The target is an RHS repeat-associated core domain-containing protein from Akkermansia, possibly a single domain of it: MKTSTGIWTVTYNAENRPVKFESEDGGTTVECAYDSMGRRFEKKVTVGGTTGFHARYLYRDYLQVAECDLTGETPALVCSYLWDPSEPEATRVLAMTRWEANGTQVKEHLYCMHDAMKNVTSLFGEARGRRALYEYRPYGGLVTSEGNMAQENKFRFSSEYMDDELGLIYYNYRHLNPHDGRWISRDPIMEQGGWNLFAFVKIMV

The starting binder is a nanobody, numbered sequentially rather than by an antibody scheme: QVQLQESGGGLVQPGGSLRLSCAASGSNFKVLTIGWYRQPPGKQREWVATINMLGITNYADSVKGRFAISRDNAKNTVYLQMNDLKPEDTAVYYCNARRGYKESWGQGTQVTVSS

Co-folded model of the target and the binder:
């Protein structure tokens, strides 16, 4: 599988969700775990046999509300998210809260700006002005990614999670590859409740 | 714990170039996100550039196109190549390393751009 970041060998679980991505050179591995609702609750990135990123995600329905860092001795809350309460899916992220290492004190709040397609276009801090700026190709590839929070913030195109390591966008059930505008797996619950993910992809591509 | 040491600062004329180095000691260099920050005289510390464990780079608008961050994992070193230097680039430059929530800072190196 080819993405903007390279060529990947993908291993799927019995429910057809990608659980392991191995880079062509074998230097990078991305592992994902899913709960009984099919939500990605864990992501681990290993570079040269060393863990570089390891997170667990907490959800309210299909909205990621928290990220906990697992690279230390104990899990630590590092980020939490405020979502537009109008819908449990296909909504927009309004704010990101960063937490101090103790997981109990707020480090800062970052507020999201959006376009009409719910793409995150910028982040603003309370005291430090614009902290990130994003501009997108029609298929979700980044034209612009600027600011000291641009990489740390993961919610970007259509207010969805960008896996920078893979060059893929995670849409709750499957990954979109912006490089070719294709899903890397079939969504087993496609067209749920009259909502058509296939038509959504055509609008974005 | 990662310890960081900057070097390569100095006095340079406008339009000149410098290369800063940030040598890291300790384990796990290849999974660190390394950044350069600078503190101009009488101003707050500001972000300059970042390189993550995948080699993905990001730059402040004021330095984009003039500065290049790179890493050499075999030498546990990050470089900041600074070209077309301007008087406003005068600052103490600090190296920063992050993994998860843990963060380490270097002692800084002075860069002065003056005719």
């Amino acid at each position: 599988m080819k993405t903007s970041t390279g060529i990947w060998t993908v291993t799927y679980n019995a429910e057809n969700r990608p659980v392991k991505f191995e880079s062509e050179d074998g230097g990078t591995t991305v592992e994902c775990a899913y709960d009984s609702m099919g939500r990605r609750f864990e992501k681990k990135v290993t570079v040269g046999g060393t863990t570089g990123f390891h997170a667990r995600y907490l959800y309210r329905d299909y909205l990621q509300v928290a990220e906990c860092d697992l690279t230390g001795e104990t899990p630590a809350l590092v980020c939490s998210y405020l979502w537009d309460p109008s819908e449990p899916e296909a909504t927009r992220v309004l704010a990101m809260t960063r937490w101090e290492a103790n997981g109990t004190q707020v480090k800062e709040h970052l507020y999201c700006m959006h376009d009409a397609m719910k793409n995150v276009t910028s982040l603003f801090g309370e005291a430090r002005g614009r902290r990130a700026l994003y501009e997108y190709r029609p298929y979700g590839g980044l034209v612009t990614s600027e600011g000291n929070m641009a990489q740390e913030n993961k919610f970007r195109f259509s207010s969805e999670y960008m896996d920078d390591e893979l060059g893929l966008i995670y849409y709750n059930y499957r990954h979109l590859n912006p490089h070719d505008g294709r899903w890397i797996s079939r969504d087993p619950i496609m067209e749920q409740g009259g909502w058509n993910l296939f038509a959504f992809v055509k609008i974005m591509v | 714990q990662v310890q960081l040491q900057e070097s390569g600062g100095g006095l340079v004329q406008p339009g000149g170039s410098l290369r800063l180095s940030c040598a890291a000691s300790g384990s796990n260099f290849k999974v660190l996100t390394i950044g350069w920050y600078r503190q101009p005289p009488g101003k707050q510390r500001e972000w300059v550039a970042t390189i993550n464990m995948l080699g993905i780079t990001n730059y402040a608008d004021s330095v984009k196109g003039r500065f290049a961050i790179s890493r050499d994992n075999a030498k546990n070193t990050v470089y900041l190549q600074m070209n077309d230097l301007k008087p406003e680039d005068t600052a103490v430059y600090y190296c920063n390393a992050r993994r998860g929530y843990k963060e380490s800072w270097g002692q800084g190196t002075q860069v002065t751009v003056s005719s």

The nanobody's CDR1 lies along target G48 and T50–G52. CDR2 and the nearby framework reach target V45, V47, E146–N148 and E165, while CDR3 meets target T51, A76 and A101. The starting binder is the first template, the design on which mutants are built. Structures and effects on binding all come from computer predictions of the interface, and none is measured.

## Mutant 1: positions 30 and 31

Problem. In CDR1, K30 hydrogen-bonds to the backbone of target G48, and V31 rests on target T50, T51 and G52. What does K30→Y/V31→M do?

Solution. It is expected to reduce affinity sharply, and the binder can no longer be placed reliably. Losing the lysine's bond or crowding the strand could be responsible.

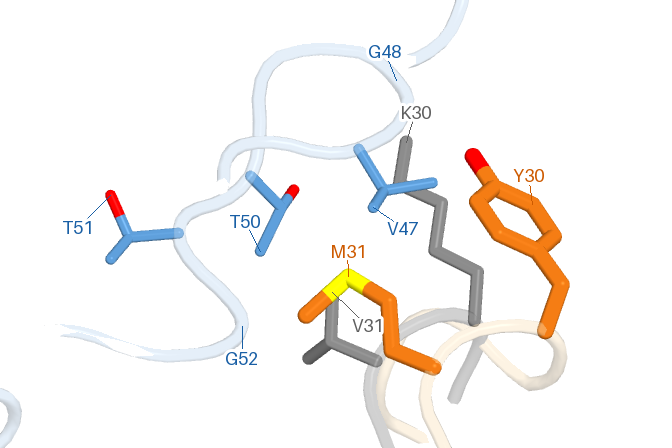
K30→Y/V31→M near target V47, G48 and T50–G52, with old side chains gray, new ones orange and target residues blue. Each close-up shows one of several predicted models, with close polar atoms joined by dashes; the text goes by what most predictions agree on, which may be fewer bonds.

## Mutant 2: positions 56 and 58

Problem. In CDR2, I56 grazes target Q151, while N58 contacts target E146 and hydrogen-bonds to the G147 backbone. How does I56→T/N58→Q fare?

Solution. Predicted affinity is essentially unchanged. The binder shifts, with T56 meeting target T5 and Q58 bonding to target Q151. Binder K64 loses its salt bridge and Y101 its packing, so gains and losses may cancel.

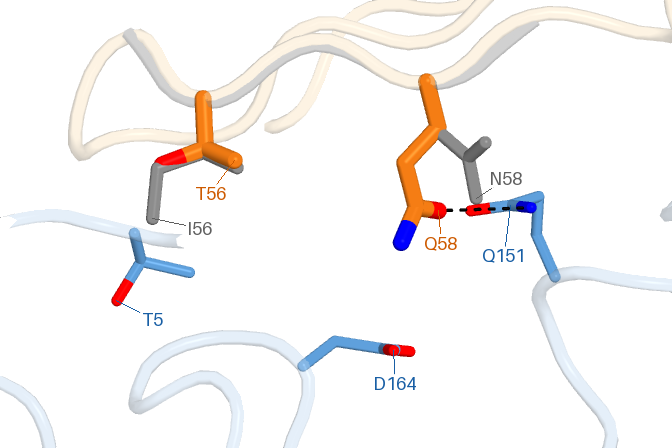
I56→T/N58→Q near target T5, Q151 and D164, with the old binder laid onto the new pose.

## Mutant 3: positions 57 and 100

Problem. T57 in CDR2 only brushes target Q151, as G100 in CDR3 does target D69 and T71. What follows from T57→S/G100→R?

Solution. The modelled interaction stays about the same. S57 remains peripheral, while R100 contacts target F53 and forms salt bridges with E67 and D69. The cost of desolvating these charges may offset their attraction.

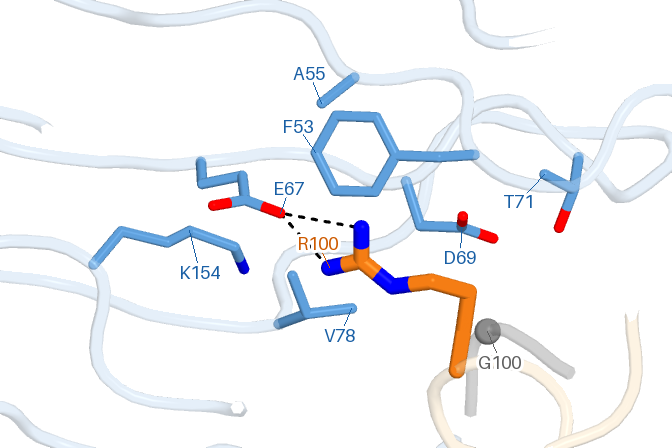
G100→R near target F53, E67 and D69.

## Mutant 4: positions 52 and 101

Problem. N52 in CDR2 hardly reaches target Q151, and Y101 in CDR3 lies against target A76 and A101. What is the effect of N52→Y/Y101→K?

Solution. The pair is expected to enhance affinity and becomes the template. Y52 spans target Q151 and E152, hydrogen-bonding to the latter. K101 contacts target D69 and A101, bonds through its own backbone to D69, and hydrogen-bonds to the backbone of target L77, W99 and E100. Either substitution, or both, could supply the gain.

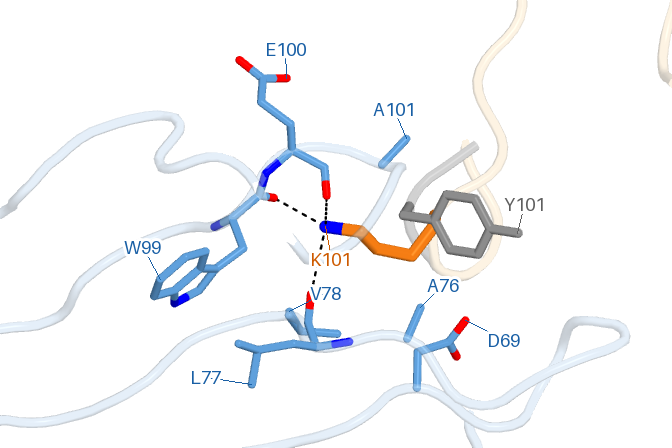
Y101→K among target D69, A76–V78 and W99–A101.

## Mutant 5: positions 30 and 58

Problem. Binder K30 touches target V47 and bonds to the G48 backbone; binder N58 bonds to the target's G147 backbone. What happens with K30→P/N58→D?

Solution. The modelled interaction gets much weaker. Both bonds disappear, leaving P30 just within reach of target V47 and D58 loosely beside target S145–G147 and A150. Proline cannot donate a hydrogen bond, and aspartate brings negative charge near target E146, so both are plausible causes.

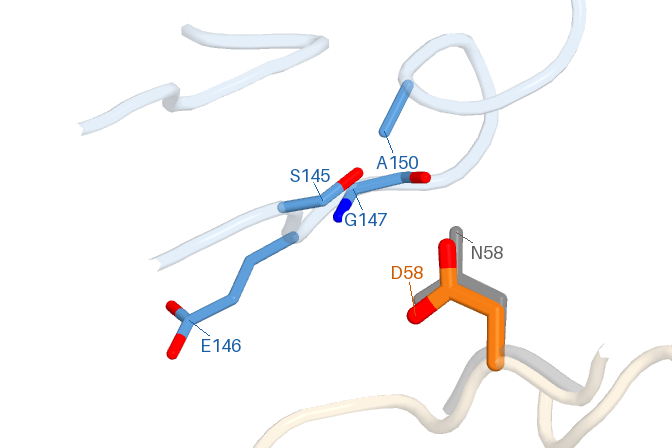
N58→D beside target S145–G147 and A150.

## Mutant 6: position 28

Problem. N28 in CDR1 leans on target T50. Does N28→S matter?

Solution. No real change in affinity is expected. The smaller serine still meets target T50, suggesting that this contact does not need asparagine's amide.

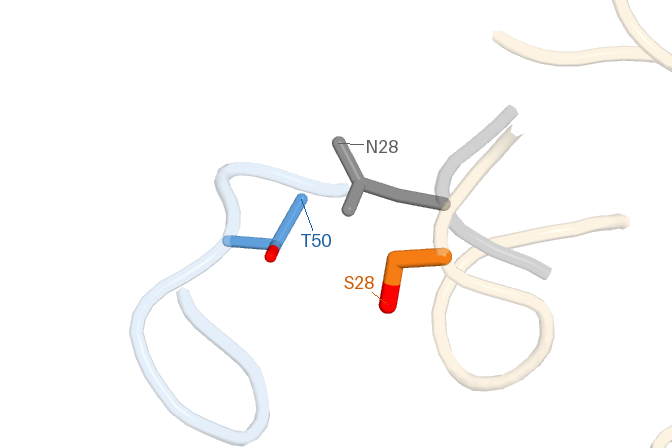
N28→S beside target T50.

## Mutant 7: positions 28 and 31

Problem. Binder N28 touches target T50, and binder V31 touches target T50 and G52. What does N28→L/V31→A do?

Solution. Predicted affinity holds level. L28 and A31 both contact target T50, but A31 falls short of G52. Binder M53 and L54 gain contact with target V47, perhaps compensating for the smaller side chain.

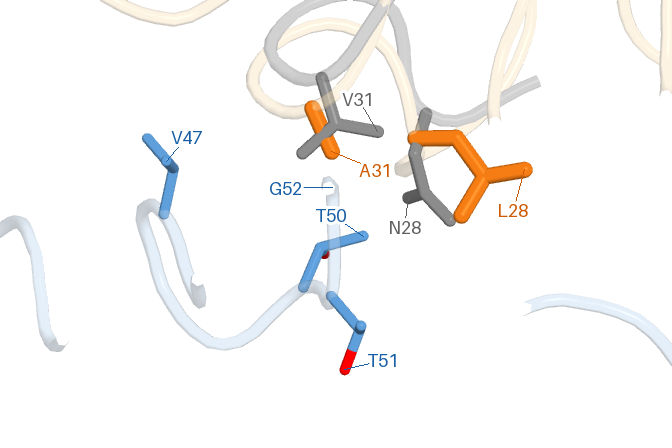
N28→L/V31→A near target V47 and T50–G52.

## Mutant 8: positions 28 and 98

Problem. Binder N28 sits against target T50, while R98 in CDR3 forms a salt bridge with target E152. How does N28→I/R98→I fare?

Solution. The modelled interaction gets stronger, and this mutant becomes the template. I28 keeps the T50 contact, I98 has no lasting target partner, and binder V31 gains target T51. Isoleucine may suit the methyl group of T50, but the contacts do not reveal which substitution helps. The salt bridge appears dispensable.

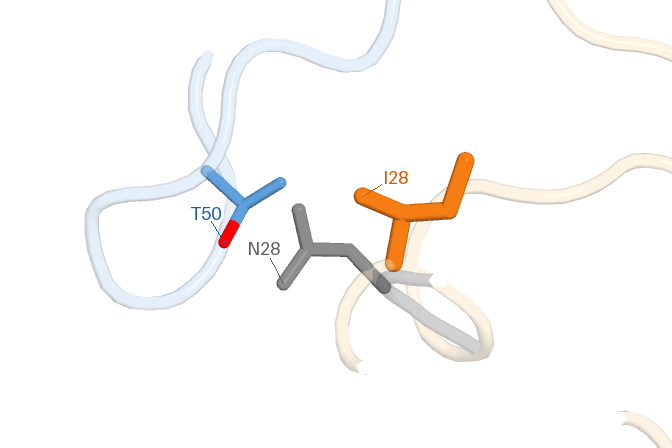
N28→I beside target T50.

## Mutant 9: position 100

Problem. G100 in CDR3 makes only glancing contact with target D69 and T71. What is the effect of G100→W?

Solution. It is expected to reduce affinity. W100 hydrogen-bonds to target T71 and touches G72, but binder I28 loses target T50, binder V31 loses target T51, and binder K101 loses its backbone bond to target D69. Since arginine is tolerated here in mutant 3, the rigid ring may be the trouble, more than size alone.

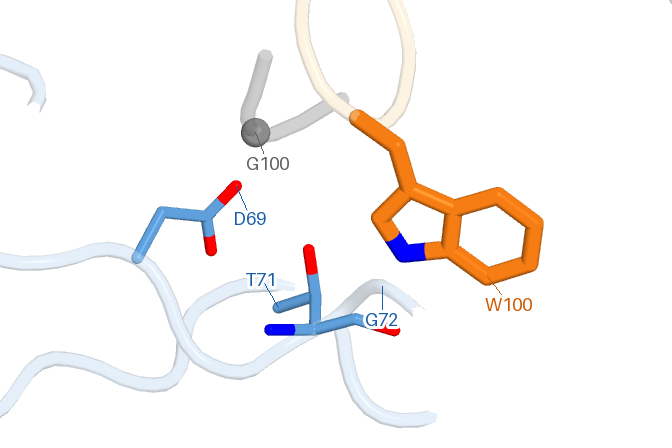
G100→W near target D69, T71 and G72.

## Mutant 10: positions 30 and 54

Problem. Binder K30 engages target V47 and G48, while L54 in CDR2 lies against target T28 and E165. What follows from K30→F/L54→Q?

Solution. Predicted affinity falls steeply, and no dependable binding arrangement emerges. Phenylalanine cannot replace lysine's side-chain hydrogen bond, and glutamine makes a nonpolar contact residue polar. Either could account for the loss.

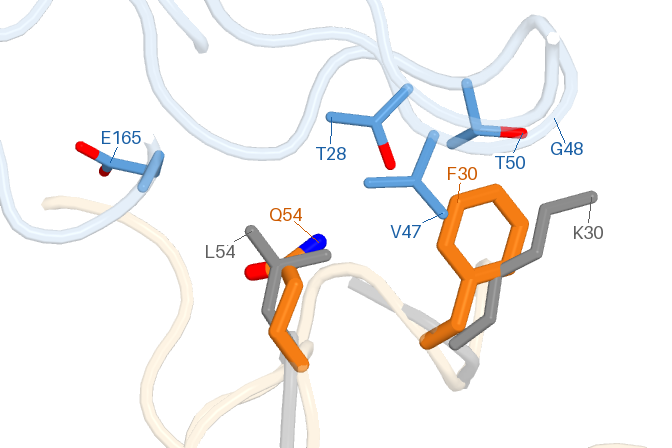
K30→F/L54→Q laid onto the template's pose, near target T28, V47, G48, T50 and E165.

## Mutant 11: position 101

Problem. K101 in CDR3 contacts target D69, A76, V78 and A101. Its backbone bonds to D69, and it also bonds to the backbone of target L77, W99 and E100. What does K101→M do?

Solution. This substitution is expected to enhance affinity and is carried into the template. M101 keeps the packing and the D69 bond while giving up the other hydrogen bonds. A flexible, uncharged chain probably suits these alanine and valine neighbours because it avoids burying a charge.

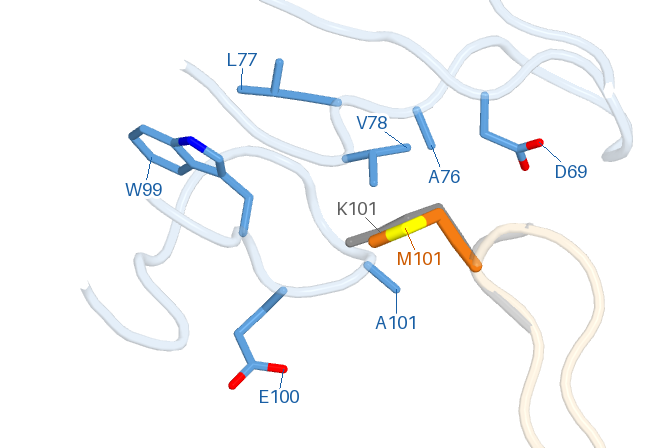
K101→M among target D69, A76–V78 and W99–A101.

## Mutant 12: position 52

Problem. Y52 in CDR2 lies along target Q151 and E152 and hydrogen-bonds to E152. Does Y52→F matter?

Solution. The modelled interaction gets far weaker. F52 retains target Q151 but loses E152, and binder M101 slips away from target A76. Only a hydroxyl has been removed, so its bond to the glutamate is probably an important anchor.

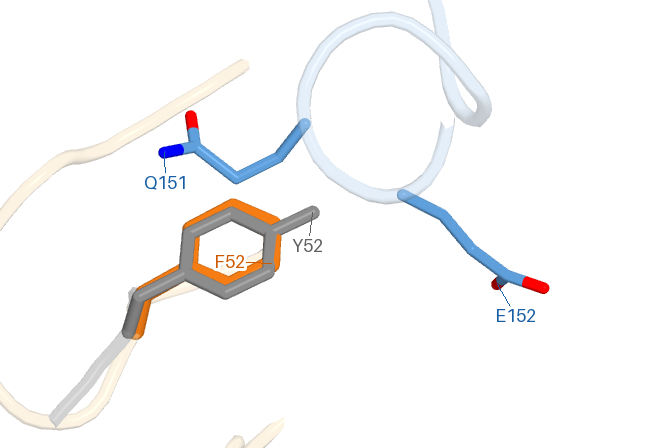
Y52→F beside target Q151 and E152.

## Mutant 13: position 54

Problem. L54 in CDR2 rests against target T28 and E165. What happens with L54→P?

Solution. A large reduction in affinity is expected. P54 keeps no consistent contact with the target. Proline probably lacks leucine's reach and may also distort the loop.

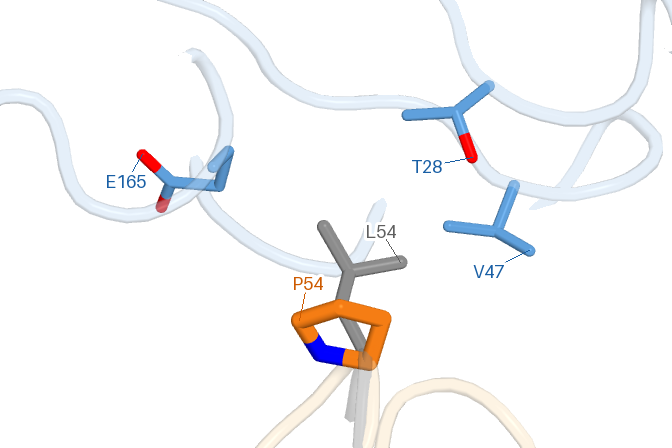
L54→P near target T28, V47 and E165.

## Mutant 14: positions 52 and 54

Problem. Binder Y52 engages target Q151 and E152, and binder L54 meets target T28 and E165. How does Y52→F/L54→T fare?

Solution. Again the modelled interaction weakens greatly. F52 holds only target Q151, and T54 skims target D164. The binder shifts, gaining a salt bridge from its E103 to target K107 but losing M101's bond to target D69. Y52→F alone causes a large predicted loss, so threonine's share is unclear.

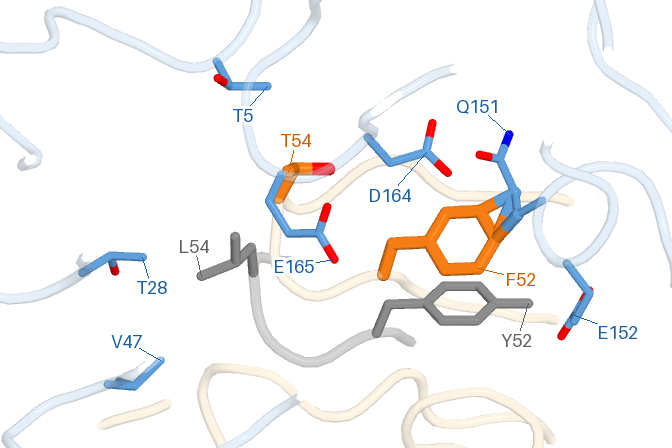
Y52→F/L54→T near target T28, Q151, E152, D164 and E165.

## Mutant 15: positions 53 and 100

Problem. M53 in CDR2 covers target V45 and G52, while G100 in CDR3 grazes target D69 and T71. What is the effect of M53→Q/G100→S?

Solution. The pair is expected to reduce affinity greatly. S100 hydrogen-bonds to target D69, but Q53 finds no stable partner, and the binder moves, breaking Y52's bond to target E152. A polar amide may suit the V45 patch poorly, though serine could also contribute.

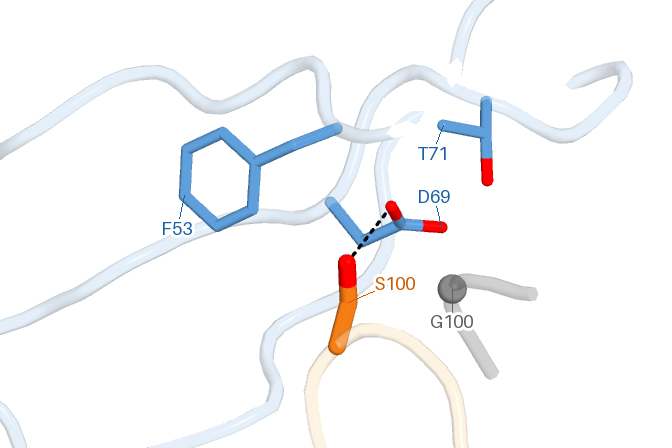
G100→S near target F53, D69 and T71.

## Mutant 16: positions 52 and 53

Problem. In CDR2, Y52 engages target Q151 and E152, and M53 touches target V45 and G52. What does Y52→L/M53→L do?

Solution. The modelled interaction gets much weaker. L52 keeps only target Q151 and L53 only target G52, while binder I56 moves from target Q151 to D164. The missing hydroxyl could be enough to explain this, and leucine's shorter reach at 53 may add to it.

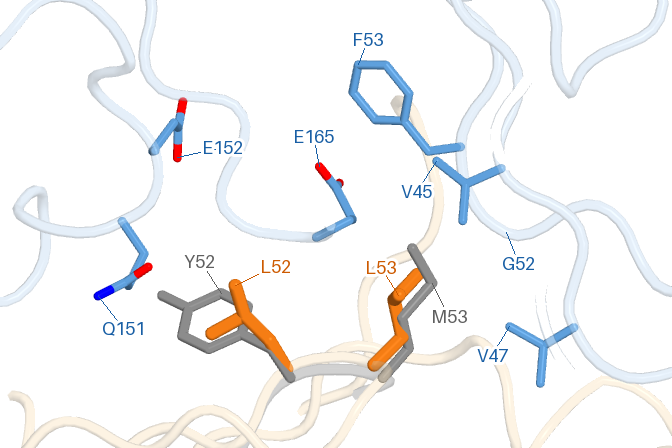
Y52→L/M53→L near target V45, G52, Q151 and E152.

## Mutant 17: positions 31 and 58

Problem. V31 in CDR1 nestles against target V47 and T50–G52, and N58 in CDR2 bonds to the target's G147 backbone. What follows from V31→N/N58→L?

Solution. Expected affinity drops sharply, and the binder's placement becomes uncertain. A polar group enters a close-packed spot while a hydrogen-bonding group is removed elsewhere; the two effects cannot be separated.

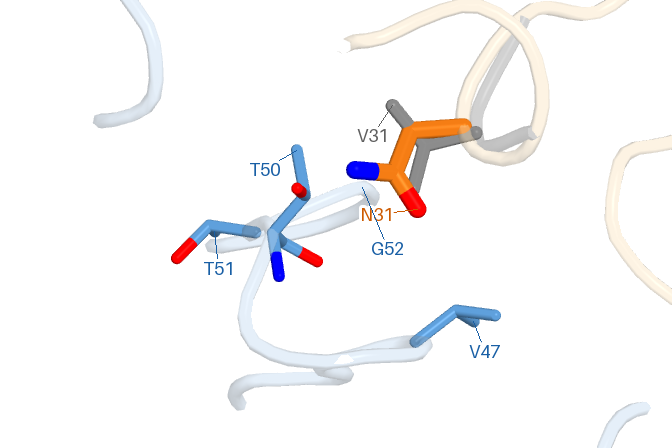
V31→N laid onto the template's pose, near target V47 and T50–G52.

## The resulting design

The best design is mutant 11, which differs from the start by N28→I/N52→Y/R98→I/Y101→M. Its interface is modelled with confidence, and its predicted interaction is far stronger than the starting binder's.

Its sequence is: QVQLQESGGGLVQPGGSLRLSCAASGSIFKVLTIGWYRQPPGKQREWVATIYMLGITNYADSVKGRFAISRDNAKNTVYLQMNDLKPEDTAVYYCNAIRGMKESWGQGTQVTVSS

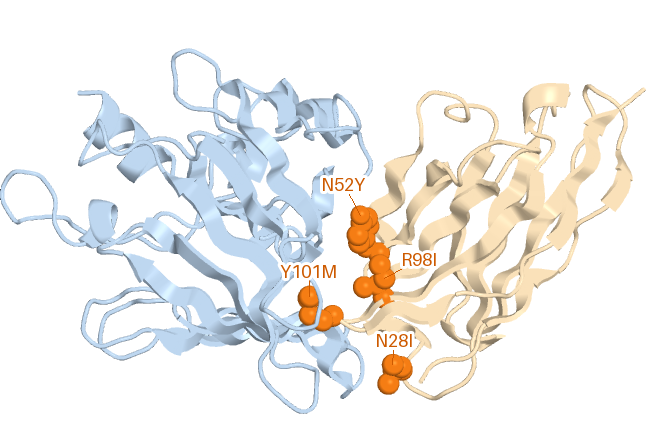
The whole final complex, with the target pale blue, the binder pale orange and side chains that differ from the start as orange spheres.

## What the target wants

The predictions most clearly favor tyrosine at binder position 52, bonding to target E152; methionine over lysine at 101, among target A76, V78 and A101; and leucine over proline at 54, against target T28 and E165. Single substitutions support each of these.

Paired substitutions suggest, less firmly, keeping binder K30 for the target's G48 backbone, a small nonpolar residue at 31 for the T50–G52 strand, M53 for target V45, and an amide at 58 for target G147 or Q151. Binder position 28 accepts varied side chains, and 98 needs no salt bridge. Binder W47, K64 and R99 also contact the target but are untested.

The predictions argue against removing the hydroxyl at binder position 52, or placing proline at 54 or tryptophan at 100. They also discourage trading established contacts for new polar ones, since added hydrogen bonds and salt bridges do not by themselves strengthen the modelled interaction.